Side-chain substitutions in a minibinder against an ArsR family protein

The starting design is an 89-residue minibinder that lays its third helix, and the loop after it, across a mostly helical surface of its target, a putative regulatory protein of the ArsR family. All structures and binding effects here are computed estimates that experiments would have to confirm.

Target sequence: MSMKDAVFSRDPDDVRAEPAPDLRPVEGPEADEDLARLAKALGHPTRVMILRRVRVRDGCTCTELVGELGLAQSTVSEHLRVLREAGLVHASEGEAPRNPYRADVHRLRRLKALVGSL

Starting design: MVEELRRMIRYAKRVKRRRGHRYSPERNREIDRKIRTLEEILEKLEEAGEEERKKLEKKYEDMANLLYVSLLFSLDYLLDPELEEEEHQ

Predicted complex (target, then binder):
């Protein structure tokens, strides 16, 4: 099922055009700290909901999330900041709050591996 | 924290009810075990007086967050885009 075509490996102008497999350990103190950080970022139902929408609709903006969730812009922006600081989403270049966000699938797979080692 | 745990448990049970037939018996037992552990934490918080509840909340907060995230992955909630379709019906 893993499909790593050379065509998919090319992020524009990026030094990490082909993501290396994540070979970091899933057990041990560093893994535990990483897992704790990620789990804390997702320990809020609204942040889980935001992450899922960003994951499903690749390129979701804060403005769009505000309209969809019926929350204040400052609230959505703060949740996005927490997710971004944990590495779970990335903001594309552009003017906030209209710049698009993308979920970091590799970070999510790391989190799944960390949780699976429990 | 009590209301968050109630919401987490309710949601996990709903997703499992809808999707549990897709999982192996072992995976379903793992999901049930995690839900039961969250329920046990909730029971301790509900039985405690106010001051003891605050101590228990600090004691269990990290474990509850980890169990919730583990449940979300066991249910394929975060990585499976097709769940969106089921939620909109």
């Amino acid at each position: 099922m893993s499909m790593k075509d050379a065509v998919f490996s090319r992020d524009p102008d990026d030094v990490r055009a082909e993501p290396a497999p994540d070979l970091r350990p899933v057990e041990g103190p560093e893994a535990d700290e990483d897992l704790a950080r990620l789990a804390k970022a997702l320990g809020h139902p609204t942040r889980v909901m935001i992450l899922r929408r960003v994951r499903v609709r690749d390129g979701c903006t804060c403005t769009e999330l505000v309209g969809e969730l019926g929350l204040a812009q400052s609230t959505v922006s703060e949740h996005l900041r927490v997710l971004r600081e944990a590495g779970l989403v990335h903001a594309s270049e552009g003017e906030a709050p209209r710049n698009p966000y993308r979920a970091d699938v590799h970070r999510l797979r790391r989190l799944k591996a960390l949780v699976g080692s429990l | 924290m009590v209301e968050e745990l109630r919401r987490m448990i309710r949601y996990a049970k709903r997703v499992k009810r809808r999707r549990g037939h897709r999982y192996s018996p072992e995976r379903n037992r793992e999901i049930d075990r995690k839900i039961r552990t969250l329920e046990e934490i909730l029971e301790k918080l509900e039985e405690a007086g106010e001051e003891e509840r605050k101590k228990l909340e600090k004691k269990y907060e990290d474990m509850a967050n980890l169990l919730y995230v583990s449940l979300l992955f066991s249910l394929d909630y975060l990585l499976d885009p097709e769940l969106e379709e089921e939620e909109h019906q």

Along helix 3, the binder's N65, L66 and V69 gather around the target's A39. Binder Y68 and L72 rest on target V48, and binder F73 meets target L108, L111 and K112. From the binder's loop, Y77 and E87 engage target R52.

The first variant is L72K, which replaces a binder leucine lying against target V48. It is predicted to bind far less strongly than the starting design. No reliable pose emerges, so there are no new contacts to inspect, but placing a charge against a nonpolar valine is probably costly.

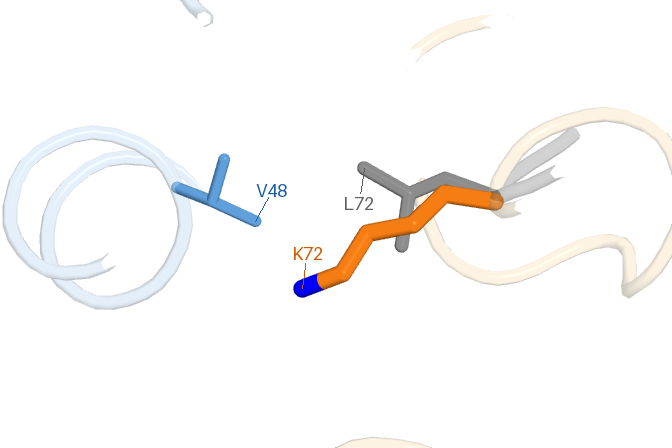
L72K beside target V48, with the old side chain in gray, the new one in orange and the target in blue. In every panel, a dashed line is a polar contact in that particular model; the text follows the consensus of the predictions, so the two can differ.

Y68I changes another helix 3 residue that rests on target V48. It is a large predicted gain for binding and becomes the running best. The isoleucine only grazes target L42, but the binder shifts, bringing its helix 1 residues M8 and Y11 onto target V48, and M8 onto target H44. The tyrosine, perhaps through its polar hydroxyl, may have kept the binder from settling on this greasy patch.

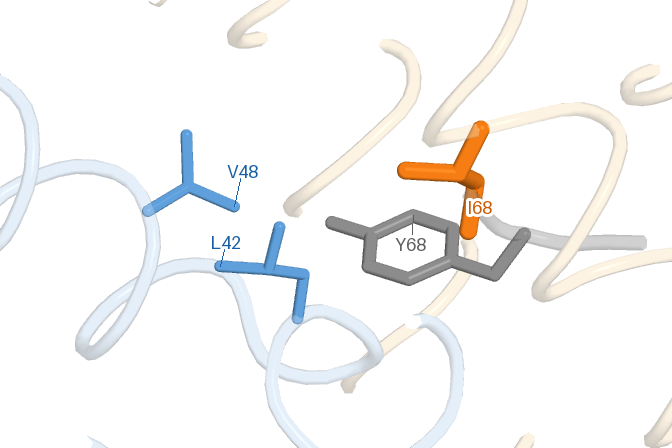
Y68I with target L42 and V48.

Y11F removes the hydroxyl from the helix 1 tyrosine that now touches target V48 and M49. The model says this greatly weakens the interface. The ring keeps both neighbors and adds target P45, but binder E4 leaves P45, M8 leaves V48, and E87 loses its salt bridge to target R52. The hydroxyl may help position helix 1, though the contacts do not show how.

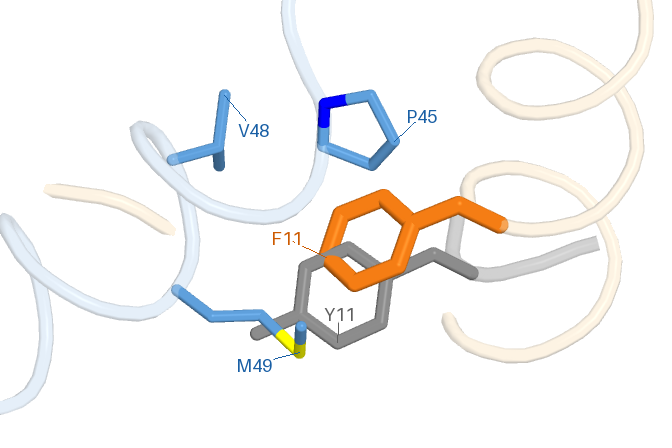
Y11F with target P45, V48 and M49.

The next variant pairs L66I, at a leucine touching target L35 and L118, with I68F, at the isoleucine grazing target L42. It is predicted to bind more strongly than the running best, and both substitutions are carried forward. I66 keeps only L35, while F68 spreads over target L42, G43 and V48, and binder Y77 gains a hydrogen bond to target R52. A ring without a hydroxyl plausibly fills this nonpolar patch well, although the two substitutions cannot be credited separately.

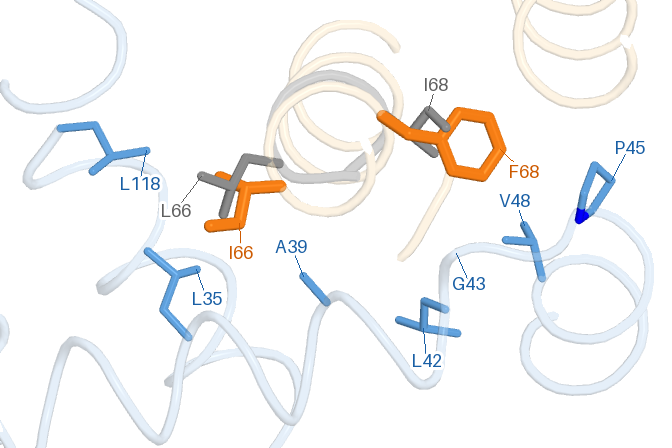
L66I and I68F with target residues including L35, L42, G43, V48 and L118.

L72I alters the leucine on target V48, and D80Y replaces a loop aspartate that has a backbone hydrogen bond to target R55. Together they are a predicted loss for binding. I72 still touches V48, but Y80 only brushes target R109, and binder Y77 and L78 lose hydrogen bonds to target R52 and R55. Either the branched isoleucine or the loss of an acid near arginines could be responsible.

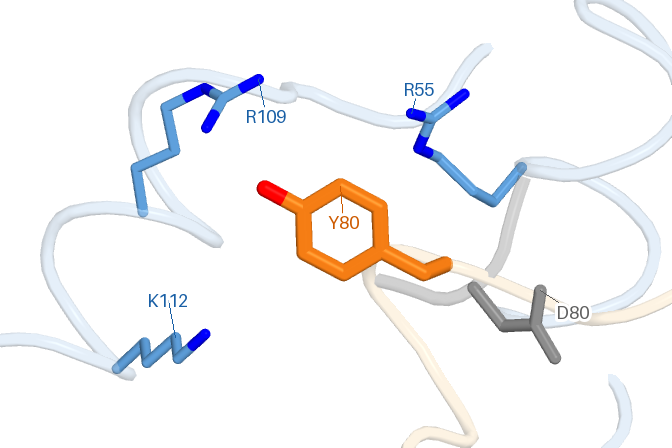
D80Y with target R55, R109 and K112.

M8W enlarges a helix 1 methionine lying on target G43, while L78D puts an acid at a loop position with a backbone hydrogen bond to target R55. The model says the pair severely weakens the interface, and it finds no dependable pose. Tryptophan may be too large for so close an approach, or aspartate may unsettle the loop.

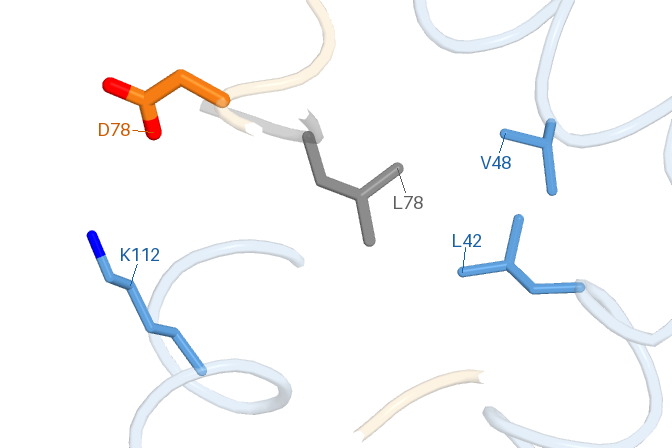
L78D with target L42, V48 and K112.

L83E swaps out a loop leucine that leans on target R52, R53 and V56. The variant is expected to bind about as strongly as the running best, which stays in place. The glutamate finds no lasting partner, and binder L78 and D80 lose their backbone hydrogen bonds to target R55. These loop contacts apparently contribute little.

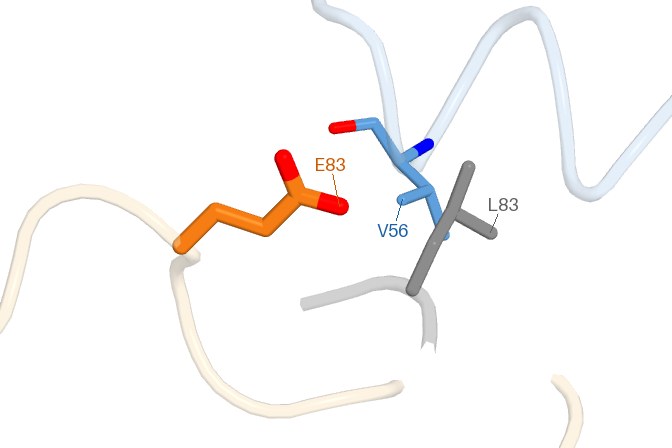
L83E near target V56, with the old binder laid onto the new pose.

The same L83E is now combined with N65V, at a helix 3 asparagine touching target A39 and K40. The combination is a computed loss for binding. V65 contacts target A39 and G43, E83 touches target V56, and binder F68 comes away from target L42 and G43. Since L83E alone changed little, the valine is the likelier cause, perhaps because its branching close to the backbone disturbs the seating of F68.

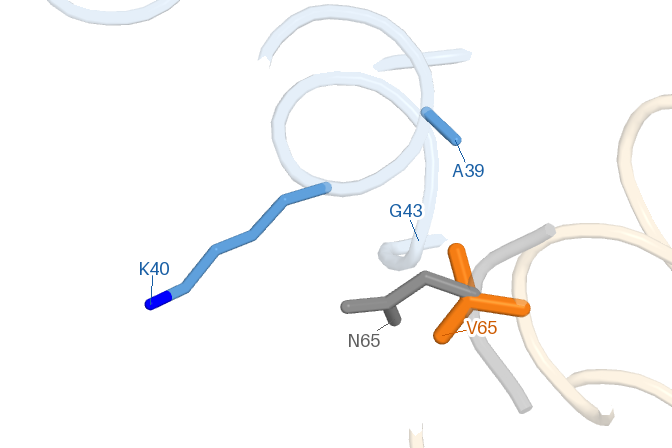
N65V with target A39, K40 and G43.

E61Y replaces a helix 3 glutamate that skims target K40, and I66A trims the isoleucine on target L35. The model says the interface is about as strong as before, so neither is kept. Y61 lies against K40, A66 still reaches L35, and binder S70 picks up target V115 and L118. Position 66 seems not to need bulk, unless the added contacts are making up for it.

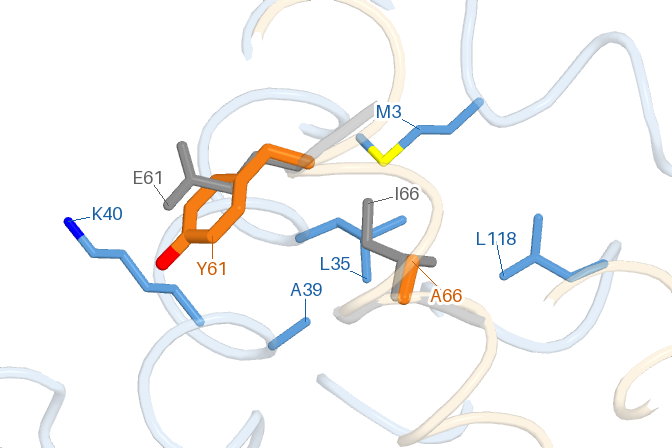
I66A and E61Y with target residues including L35, A39 and K40, with the old binder laid onto the new pose.

L78W and D80Y put large aromatics at the two loop positions with backbone hydrogen bonds to target R55. This variant is predicted to bind much less strongly than the running best. Both rings make only glancing contact with R55, and Y80 also with target K112. The pose shifts, and binder F68 loses target L42. Because L83E shed the same hydrogen bonds harmlessly, the added bulk or lost charge is the more likely problem.

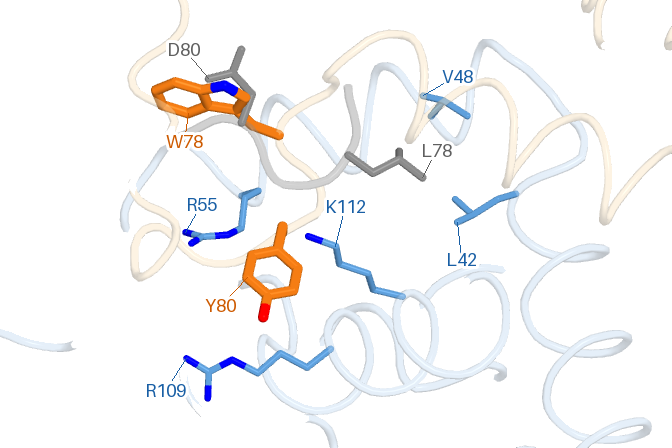
L78W and D80Y with target L42, V48, R55, R109 and K112.

Y77F takes the hydroxyl off a loop tyrosine that touches target V48 and R52 and hydrogen bonds to the latter. It is essentially binding-neutral in the prediction and is not carried forward. Phenylalanine preserves the packing and the backbone hydrogen bond, so the bond made by the hydroxyl looks dispensable.

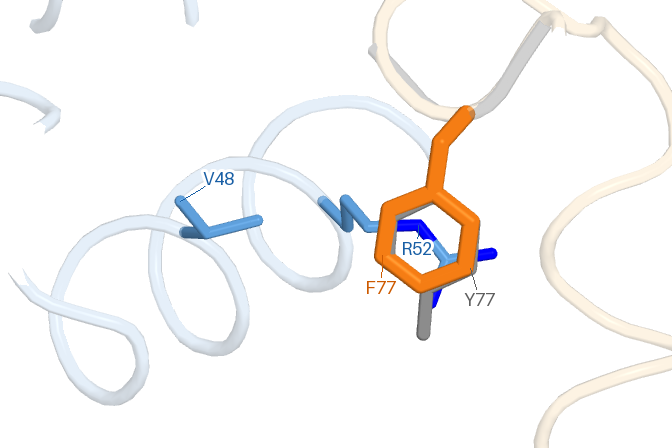
Y77F with target V48 and R52.

N65T returns to the asparagine beside target A39 and K40. According to the model, it weakens the interface sharply. Threonine holds only A39, while binder F68 loses target L42 and binder L78 loses its bond to target R55. Threonine and valine both branch at the first side-chain carbon, which suggests that this shape, often awkward in helices, suits position 65 poorly whether polar or not.

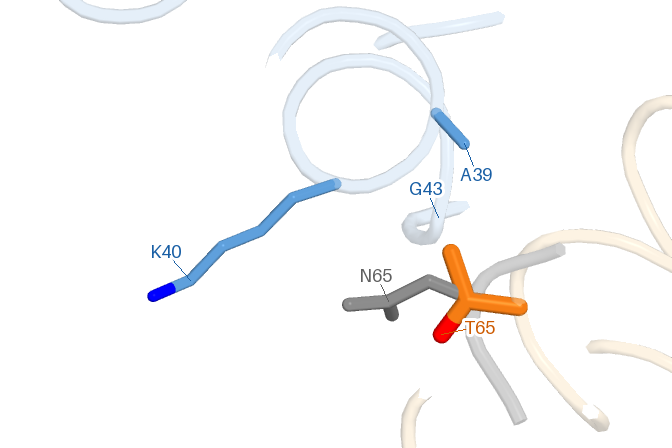
N65T with target A39, K40 and G43.

S70Q lengthens a helix 3 serine just within reach of target V115, and Y77E replaces the tyrosine on target V48 and R52. Predicted binding is about level with the running best, which is retained. Q70 settles against V115. E77 gives up V48 but keeps its backbone hydrogen bond to R52 and adds a salt bridge there, so charge pairing may compensate for the missing ring.

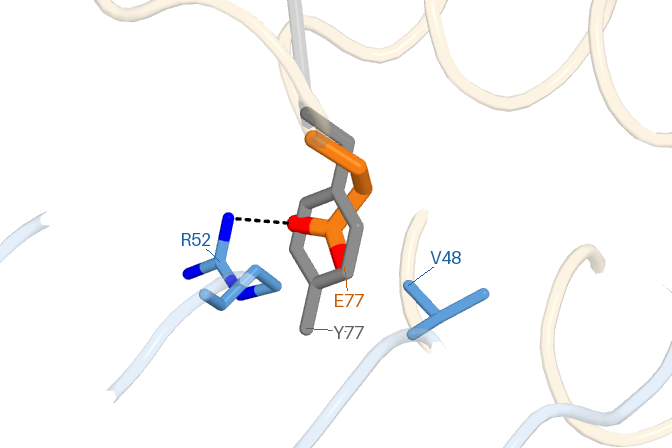
Y77E with target V48 and R52.

S74T changes a helix 3 serine with no consistent target contact, and P81R a loop proline that grazes target R55 and V56. The pair is computed to be roughly binding-neutral and is set aside. T74 stays clear of the target and R81 grazes the same two residues, so both probably lie too far toward the edge to matter much.

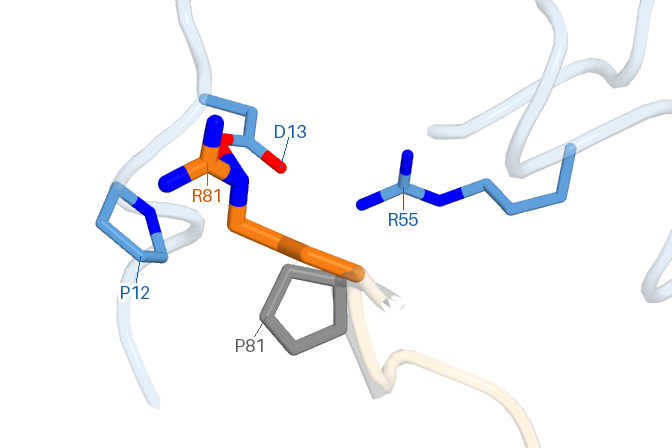
P81R with target P12, D13 and R55.

V69W puts the largest side chain in place of a helix 3 valine nestled against target A39 and L111. The model says it weakens the interface drastically, leaving no trustworthy pose. The valine sits where two target helices come together, and there is probably no room for an indole ring.

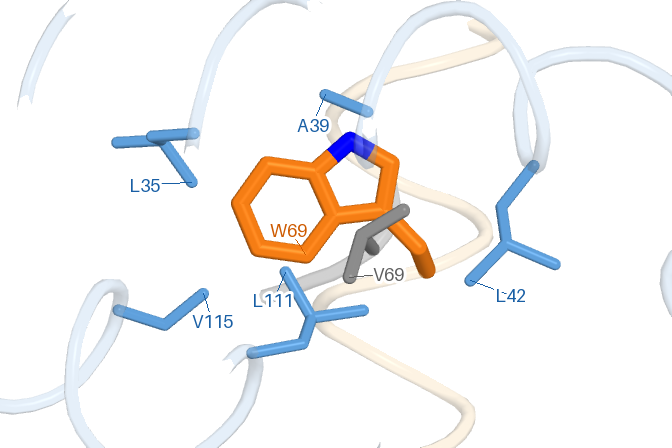
V69W with target L35, A39, L42, L111 and V115.

F73L shrinks the helix 3 residue on target L111 and K112, while E82S changes a loop glutamate in light contact with target R52 and V56. The variant is expected to bind about as strongly as the running best and does not replace it. L73 touches target K112 and V115, and S82 makes a backbone hydrogen bond to R52. A medium-sized hydrophobic residue may be enough at position 73.

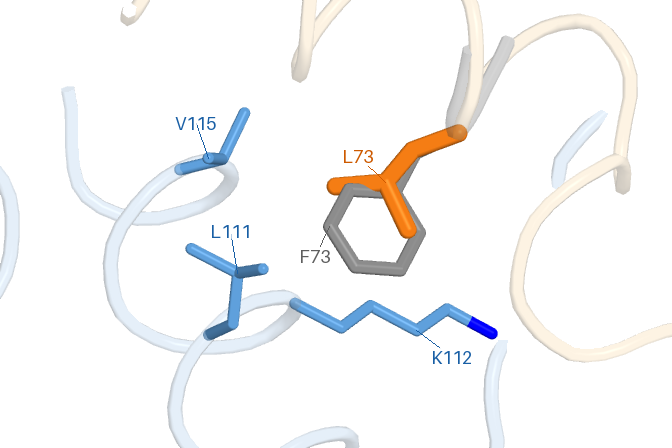
F73L with target L111, K112 and V115, with the old binder laid onto the new pose.

F68G removes the ring covering target L42, G43 and V48, and S70Y enlarges the serine near target V115. The result is a large predicted loss for binding. G68 makes no stable contact, Y70 hardly reaches V115, and the binder shifts. Glycine both empties the patch and tends to loosen a helix, making it the natural suspect, though S70Y may contribute.

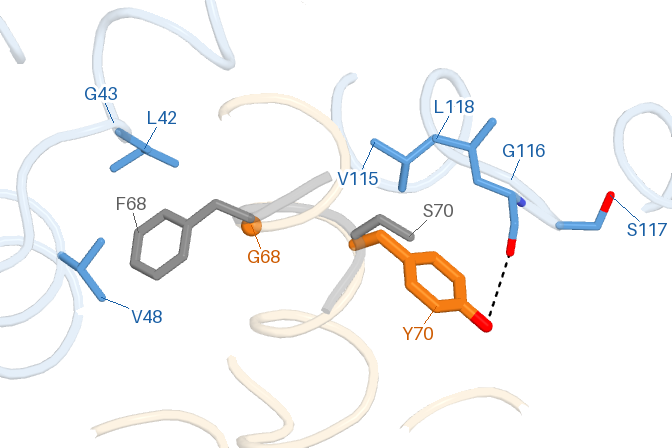
F68G and S70Y with target residues including L42, G43, V48 and V115.

The best design overall is the variant that introduced L66I and I68F. It differs from the start by L66I and Y68F and is predicted to bind far more strongly, with a confidently modeled interface.

Final design: MVEELRRMIRYAKRVKRRRGHRYSPERNREIDRKIRTLEEILEKLEEAGEEERKKLEKKYEDMANILFVSLLFSLDYLLDPELEEEEHQ

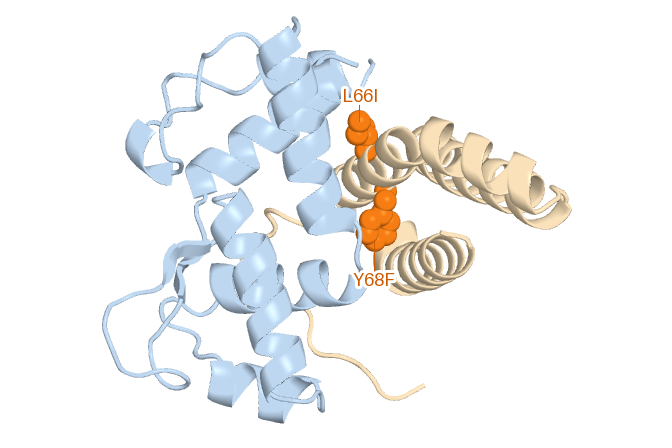
The final complex, with the target in pale blue, the binder in pale orange and the side chains that differ from the start as orange spheres.

For this target, the predictions favor a binder that fits nonpolar side chains closely onto the surface formed by target A39, L42, G43, V48 and L111. On the binder's helix 3, that means a hydrophobic residue without a hydroxyl at 68, phenylalanine in the best design, along with a compact valine at 69, leucine at 72 and asparagine at 65. Helix 1 supports them with tyrosine at 11 and methionine at 8. Binder positions 66 and 73 appear to accept smaller hydrophobic residues, and 77 can meet target R52 with either a ring or an acid. Positions 74 and 81 to 83 look permissive.

The predictions disfavor lysine at binder position 72, tryptophan at 69, threonine or valine at 65, and removing the hydroxyl at 11. On the weaker evidence of paired substitutions, they also argue against glycine at 68, aspartate at 78 and large aromatics at 8, 78 or 80.